# Mutating a minibinder against a winged helix-turn-helix regulator

The target was a winged helix-turn-helix transcriptional regulator from Betaproteobacteria.

Target sequence: MRNLPDSALPQVAGFFQLLAEPSRLRVLHLLREQPQCVGDLARACGSSTANISRHLAQLQHHGLVHREGRGTHVYYRIADPSVYALCDLVCGQLARQHARIAKAGASVLRP

Starting binder: SFSSAAELIDYYLEEIEKASPEELREVMYKAAERLHGFVSEENYIVFEEAIFLMFIVEVMEEPTEEAVEKAVEALRKARNA

Predicted complex (target, then binder):
Amino acid sequence: MRNLPDSALPQVAGFFQLLAEPSRLRVLHLLREQPQCVGDLARACGSSTANISRHLAQLQHHGLVHREGRGTHVYYRIADPSVYALCDLVCGQLARQHARIAKAGASVLRP
Amino acid sequence: SFSSAAELIDYYLEEIEKASPEELREVMYKAAERLHGFVSEENYIVFEEAIFLMFIVEVMEEPTEEAVEKAVEALRKARNA
């Protein structure tokens, strides 16, 4: 965040809050593979189509997905794949942290 | 409950017009959620657009007049579909 003015902090915080929802992360994950319609996303997530439509509106409002008409269907696709680089960095840090905890826990749980 | 999409749309066009800024978010959420129940292959493009635009208004911190007008216009198109 080099050279970030204080006036931009609310926008940056809003972007991170967008990602701080497990169901939205699942939608982004599913869209990594291919464009999908609301119905397919709802089925894959085990969620109502209304909930998925609302998540997609939030994601598009922040520029992460793009809505496309294809004949009689509407599909959503990733507009900015850089979000996945961010998620991968976080997952890597979590994996390292979990490895340290598991190692410490194994020492304590010796028979 | 609503017996047709047209009845639902007429009701919510009036509710949107009457809504205070504080009420608008909930009105848009309910309208979008209920309209989804009337989506079919014949109306999919028009109804999905209206639902999408209403959720856009619902998720904005400060909905603009332009965003509200786009959602209302999409509802009117759906009314005529």

All structures and binding effects here were computed, so experiments might show something different.

## p.Ile45His

With p.Ile45His, the binder was predicted to hold the target far more loosely than the starting design. Ile45, in the binder's third helix, had rested against target Thr72 and His73. The variant could not be placed reliably, so a poor fit for the bulkier histidine ring was only a guess.

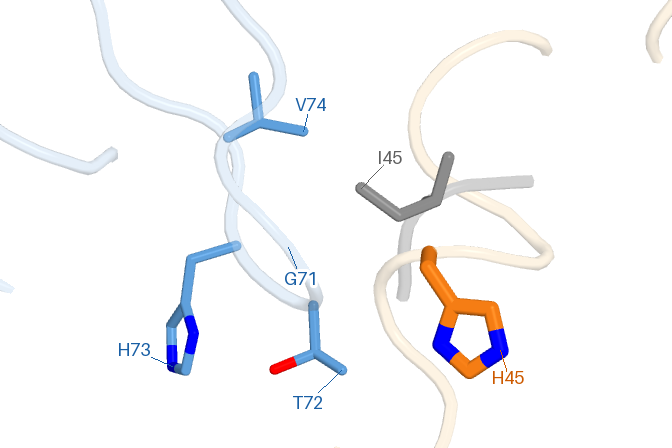
p.Ile45His overlaid on the earlier pose near target Thr72 and His73, with the old side chain gray, the new one orange and target residues blue. Dashes in these pictures mark polar contacts in a single prediction; the description keeps to bonds found in a majority of the models.

## p.Glu48Gln

Predicted binding after p.Glu48Gln fell sharply. Binder Glu48 had formed a salt bridge with target Arg67, hydrogen-bonded to Tyr76 and touched Val74, all on the target's strands. Glutamine kept the size but removed the charge, which may have mattered, although no dependable pose emerged.

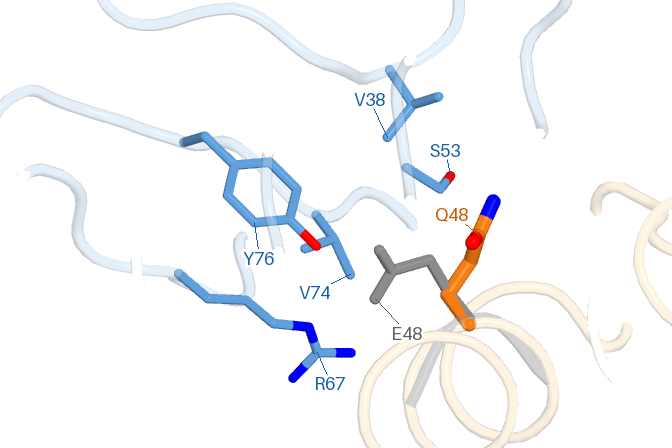
p.Glu48Gln overlaid on the earlier pose, with target Arg67, Val74 and Tyr76.

## p.Ile56Thr

According to the prediction, p.Ile56Thr made the binder better at holding the target. Ile56, in helix 3, had leaned on target Ala57 and His61, whereas threonine only grazed Ala57. A smaller, more polar residue may have eased crowding against the target helix. This variant became the working design.

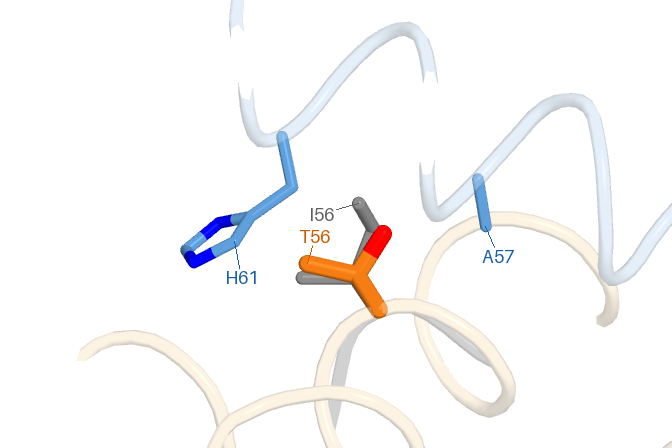
p.Ile56Thr beside target Ala57 and His61.

## p.Phe55Val

The mutation p.Phe55Val was expected to weaken binding relative to the working design. Binder Phe55 had covered Ala50, Ser53 and Arg54 on the target helix, and valine no longer reached Ala50. Binder Glu33 picked up that contact, apparently without making up for the broad aromatic surface.

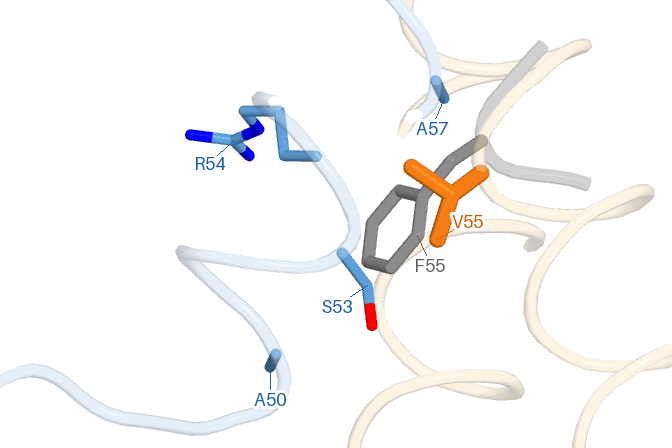
p.Phe55Val facing target Ala50, Ser53 and Arg54.

## p.Ile51Leu/p.Val59Gln

Incorporating p.Ile51Leu/p.Val59Gln greatly reduced predicted affinity. In binder helix 3, Ile51 had just brushed target Ser53, while Val59 sat against Arg54 and Gln58. The variant had no trustworthy pose, and the altered branching at 51 could not be separated from the added polarity at 59.

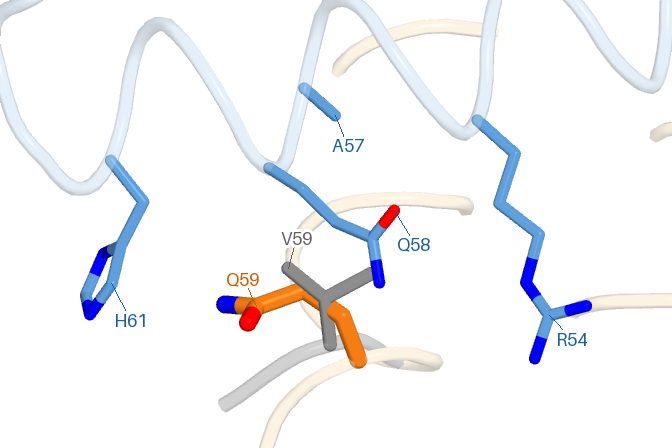
p.Val59Gln near target Arg54 and Gln58.

## p.His36Phe/p.Glu48Tyr

The modelled interaction between the target and the p.His36Phe/p.Glu48Tyr variant suffered badly. His36, in binder helix 2, had hydrogen-bonded to target Thr49 and Ser53, and Glu48 had paired with target Arg67. Phenylalanine lacked the polar atoms and tyrosine the charge for those roles. Either could have been responsible, and the binder's placement was uncertain.

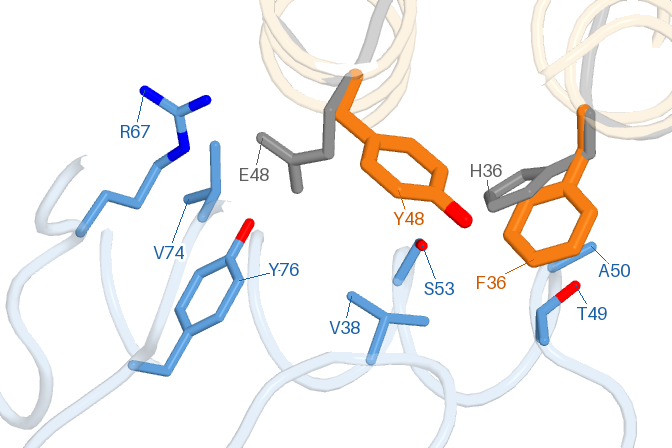
p.His36Phe/p.Glu48Tyr overlaid on the earlier pose, with target Thr49, Ser53 and Arg67.

## p.Phe55Ile

As for p.Phe55Ile, the binder was predicted to grip far more loosely, with no convincing pose. Like valine, isoleucine stayed hydrophobic but replaced the ring lying over target Ala50, Ser53 and Arg54 with a beta-branched side chain. Together, these results suggested that shape mattered here.

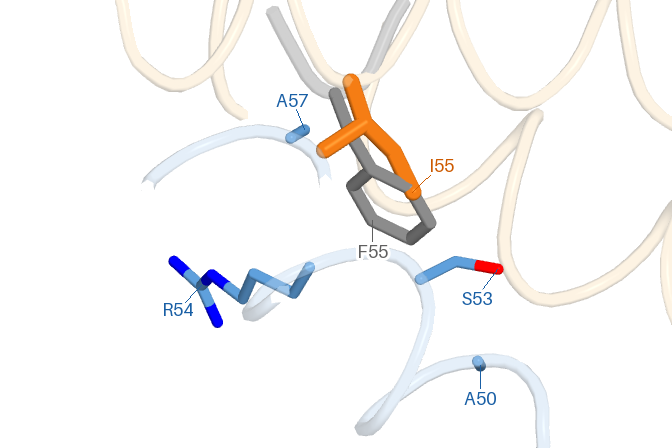
p.Phe55Ile beside target Ala50, Ser53 and Arg54.

## p.Glu33Thr/p.Glu58Gln

Computed binding after p.Glu33Thr/p.Glu58Gln was much reduced. Binder Glu33 had only skimmed target Ala50, whereas Glu58 had formed a salt bridge with target Arg54. Losing that charge pair was a plausible cause, but neither mutation was tested alone and the complex could not be modelled reliably.

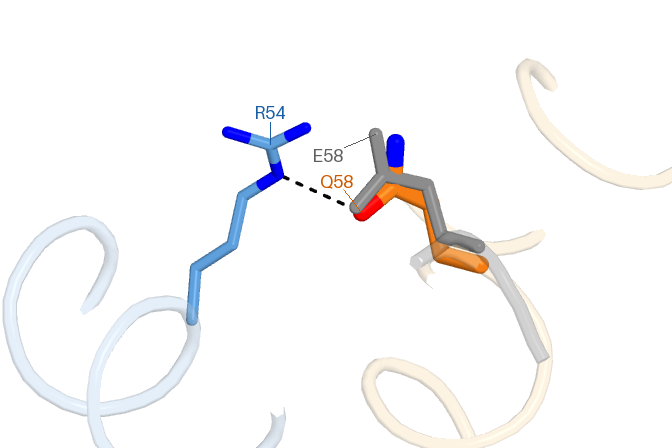
p.Glu58Gln next to target Arg54.

## p.Ile45Asn

The prediction had p.Ile45Asn making the binder worse at holding the target. Asparagine kept isoleucine's contacts with target Thr72 and His73 and added a hydrogen bond to the Thr72 backbone, while binder Glu48 lost its salt bridge to target Arg67. The new bond may not have repaid the cost of taking an amide out of water.

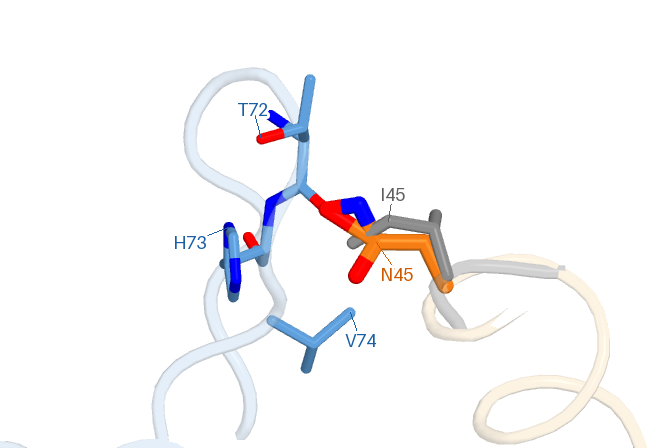
p.Ile45Asn near target Thr72 and His73, with the old binder overlaid on the new pose.

## p.His36Asp

The mutation p.His36Asp was expected to improve binding greatly. Aspartate gave up histidine's contacts with target Ser53, kept the hydrogen bond to Thr49 and added one to the Ala50 backbone. Short carboxylates suit the exposed backbone NH groups near the start of a helix, which probably helped here.

Elsewhere, binder Tyr44 reached target Val38 and Phe52 reached target Leu56, while binder Val59 and Met60 lost touch with target Arg54 and His61, respectively. The mutation joined p.Ile56Thr in the working design.

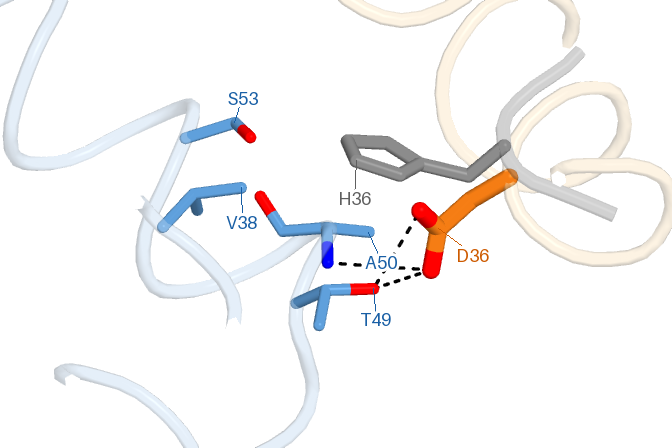
p.His36Asp with target Thr49, Ala50 and Ser53.

## p.Val39Ile/p.Tyr44Glu

Incorporating p.Val39Ile/p.Tyr44Glu boosted predicted affinity. Val39, in a binder loop, had made no lasting contact, but the longer isoleucine reached target Thr49. Binder Tyr44 had lain against target Val38 and His73, whereas glutamate only brushed His73.

The salt bridge to target Arg67 passed from binder Glu48 to Glu49, and the hydrogen bonds from binder Asp36 to target Thr49 and from Glu48 to target Tyr76 disappeared. Neither mutation could be credited alone, and both entered the working design.

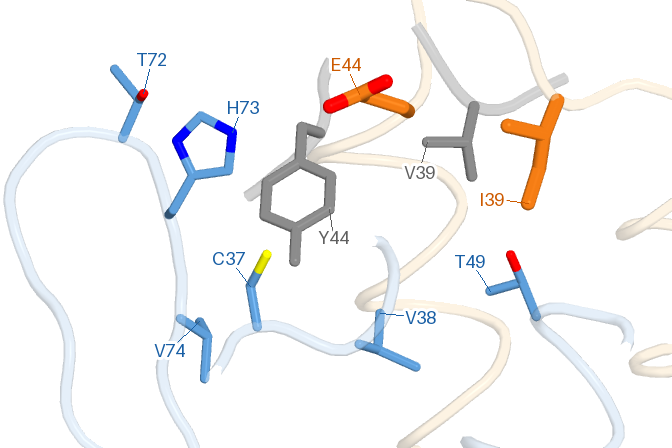
p.Val39Ile/p.Tyr44Glu near target Val38, Thr49 and His73.

## p.Glu49Lys/p.Phe52Met

The predicted interaction with the p.Glu49Lys/p.Phe52Met variant suffered heavily. Lysine reversed the charge that had paired with target Arg67 and found no stable partner. Binder Phe52 had nestled among target Leu56, Ala57, Gln60, Arg67 and Tyr76, but methionine made only glancing contact with Ala57, Arg67 and Tyr76. Either loss could have driven the result.

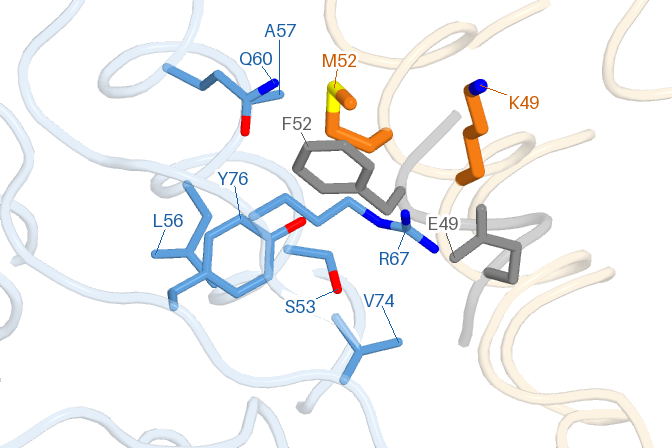
p.Glu49Lys/p.Phe52Met with target Ala57, Gln60, Arg67 and Tyr76.

## p.Val59Ile

With p.Val59Ile, the binder was predicted to bind more loosely. Both side chains met target Ala57, Gln58 and His61 from the end of binder helix 3, and Asp36 even regained its hydrogen bond to target Thr49. The contacts did not explain the decline.

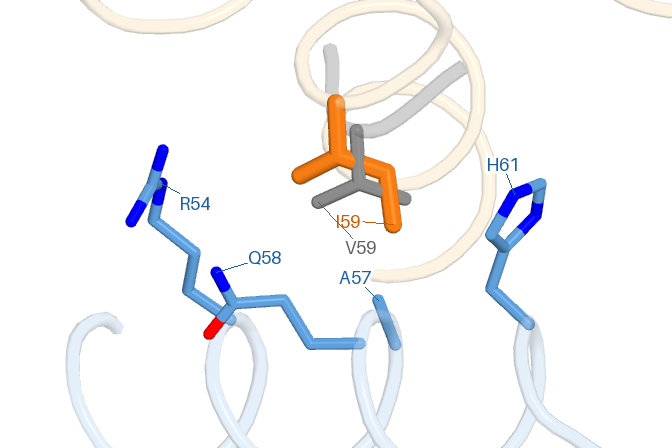
p.Val59Ile against target Ala57, Gln58 and His61.

## p.Ile45Asp

Predicted binding after p.Ile45Asp was about unchanged. Aspartate stayed against target Thr72 but lost His73. Position 45 therefore did not seem to require a hydrophobic residue, though histidine and asparagine had fared poorly in earlier backgrounds. The working design kept isoleucine.

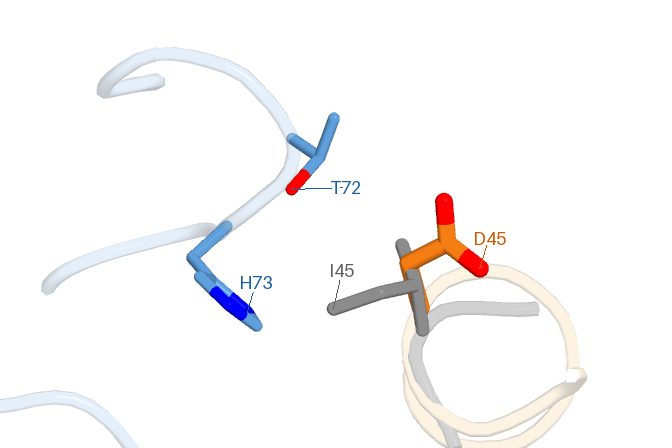
p.Ile45Asp beside target Thr72 and His73.

## p.Ile51Arg

According to the prediction, p.Ile51Arg left the binder far worse at holding the target. Isoleucine had scarcely reached target Ala50 and Ser53. Arginine pressed against both and hydrogen-bonded to Thr49, while binder Glu48 gained a hydrogen bond to target Ser53.

However, binder Asp36 and Ile39 came away from target Thr49, and Asp36 lost its bond to the Ala50 backbone. The long side chain seemed to displace contacts worth more than those it added.

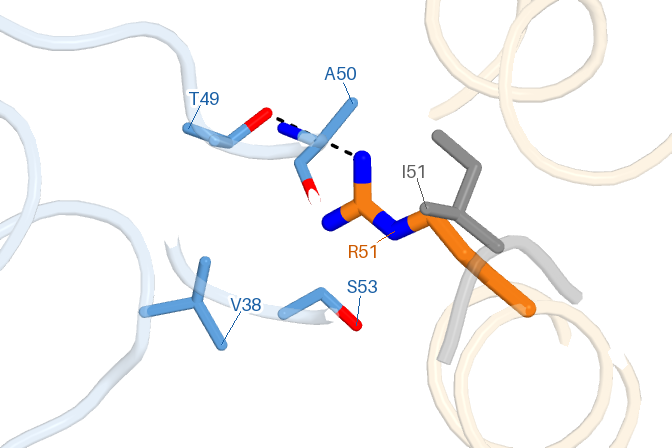
p.Ile51Arg near target Thr49, Ala50 and Ser53.

## p.Phe52Tyr

The mutation p.Phe52Tyr was expected to leave binding roughly as it was. The ring still sat among target Leu56, Ala57, Arg67 and Tyr76, with a hydrogen bond replacing the packing against Gln60. Binder Ile51 settled onto target Ala50, while Asp36 slipped off target Thr49. The added hydroxyl brought no clear advantage, so phenylalanine stayed.

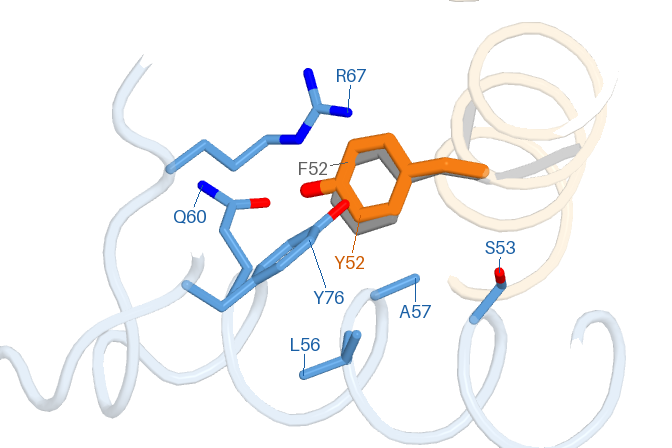
p.Phe52Tyr among target Leu56, Gln60, Arg67 and Tyr76.

## The resulting design and what the predictions favored

The best design overall carried p.His36Asp/p.Val39Ile/p.Tyr44Glu/p.Ile56Thr. It was predicted to bind far better than the start, with a confidently modelled interface.

Final binder: SFSSAAELIDYYLEEIEKASPEELREVMYKAAERLDGFISEENEIVFEEAIFLMFTVEVMEEPTEEAVEKAVEALRKARNA

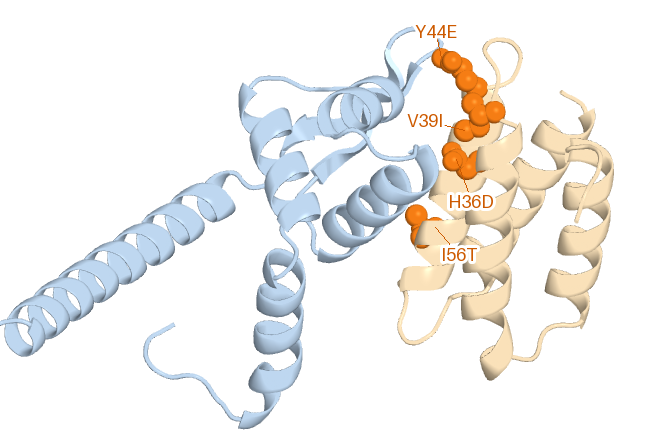
The final complex, with the target pale blue, the binder pale orange and side chains that differ from the start as orange spheres.

The predictions favored aromatic rings at the center of binder helix 3. Phenylalanine or tyrosine at 52 spanned the target's helix and strands, and phenylalanine at 55 covered target Ala50, Ser53 and Arg54. Nearby, the smaller Thr56 and Val59 each did better than isoleucine.

Around that center, they favored acidic binder residues: Asp36 at the backbone of target Ala50, Glu58 opposite target Arg54, and Glu48 or Glu49 opposite target Arg67. The evidence for 49 and 58 came from contacts and paired mutations, and Ile39 and Glu44 were likewise favored only as a pair.

The changes to avoid, by these predictions, were beta-branched residues at binder position 55, histidine or asparagine at 45, arginine at 51, and removing the negative charges facing the target's arginines. An extra hydrogen bond was no guarantee of better predicted binding, particularly when existing contacts were lost along the way.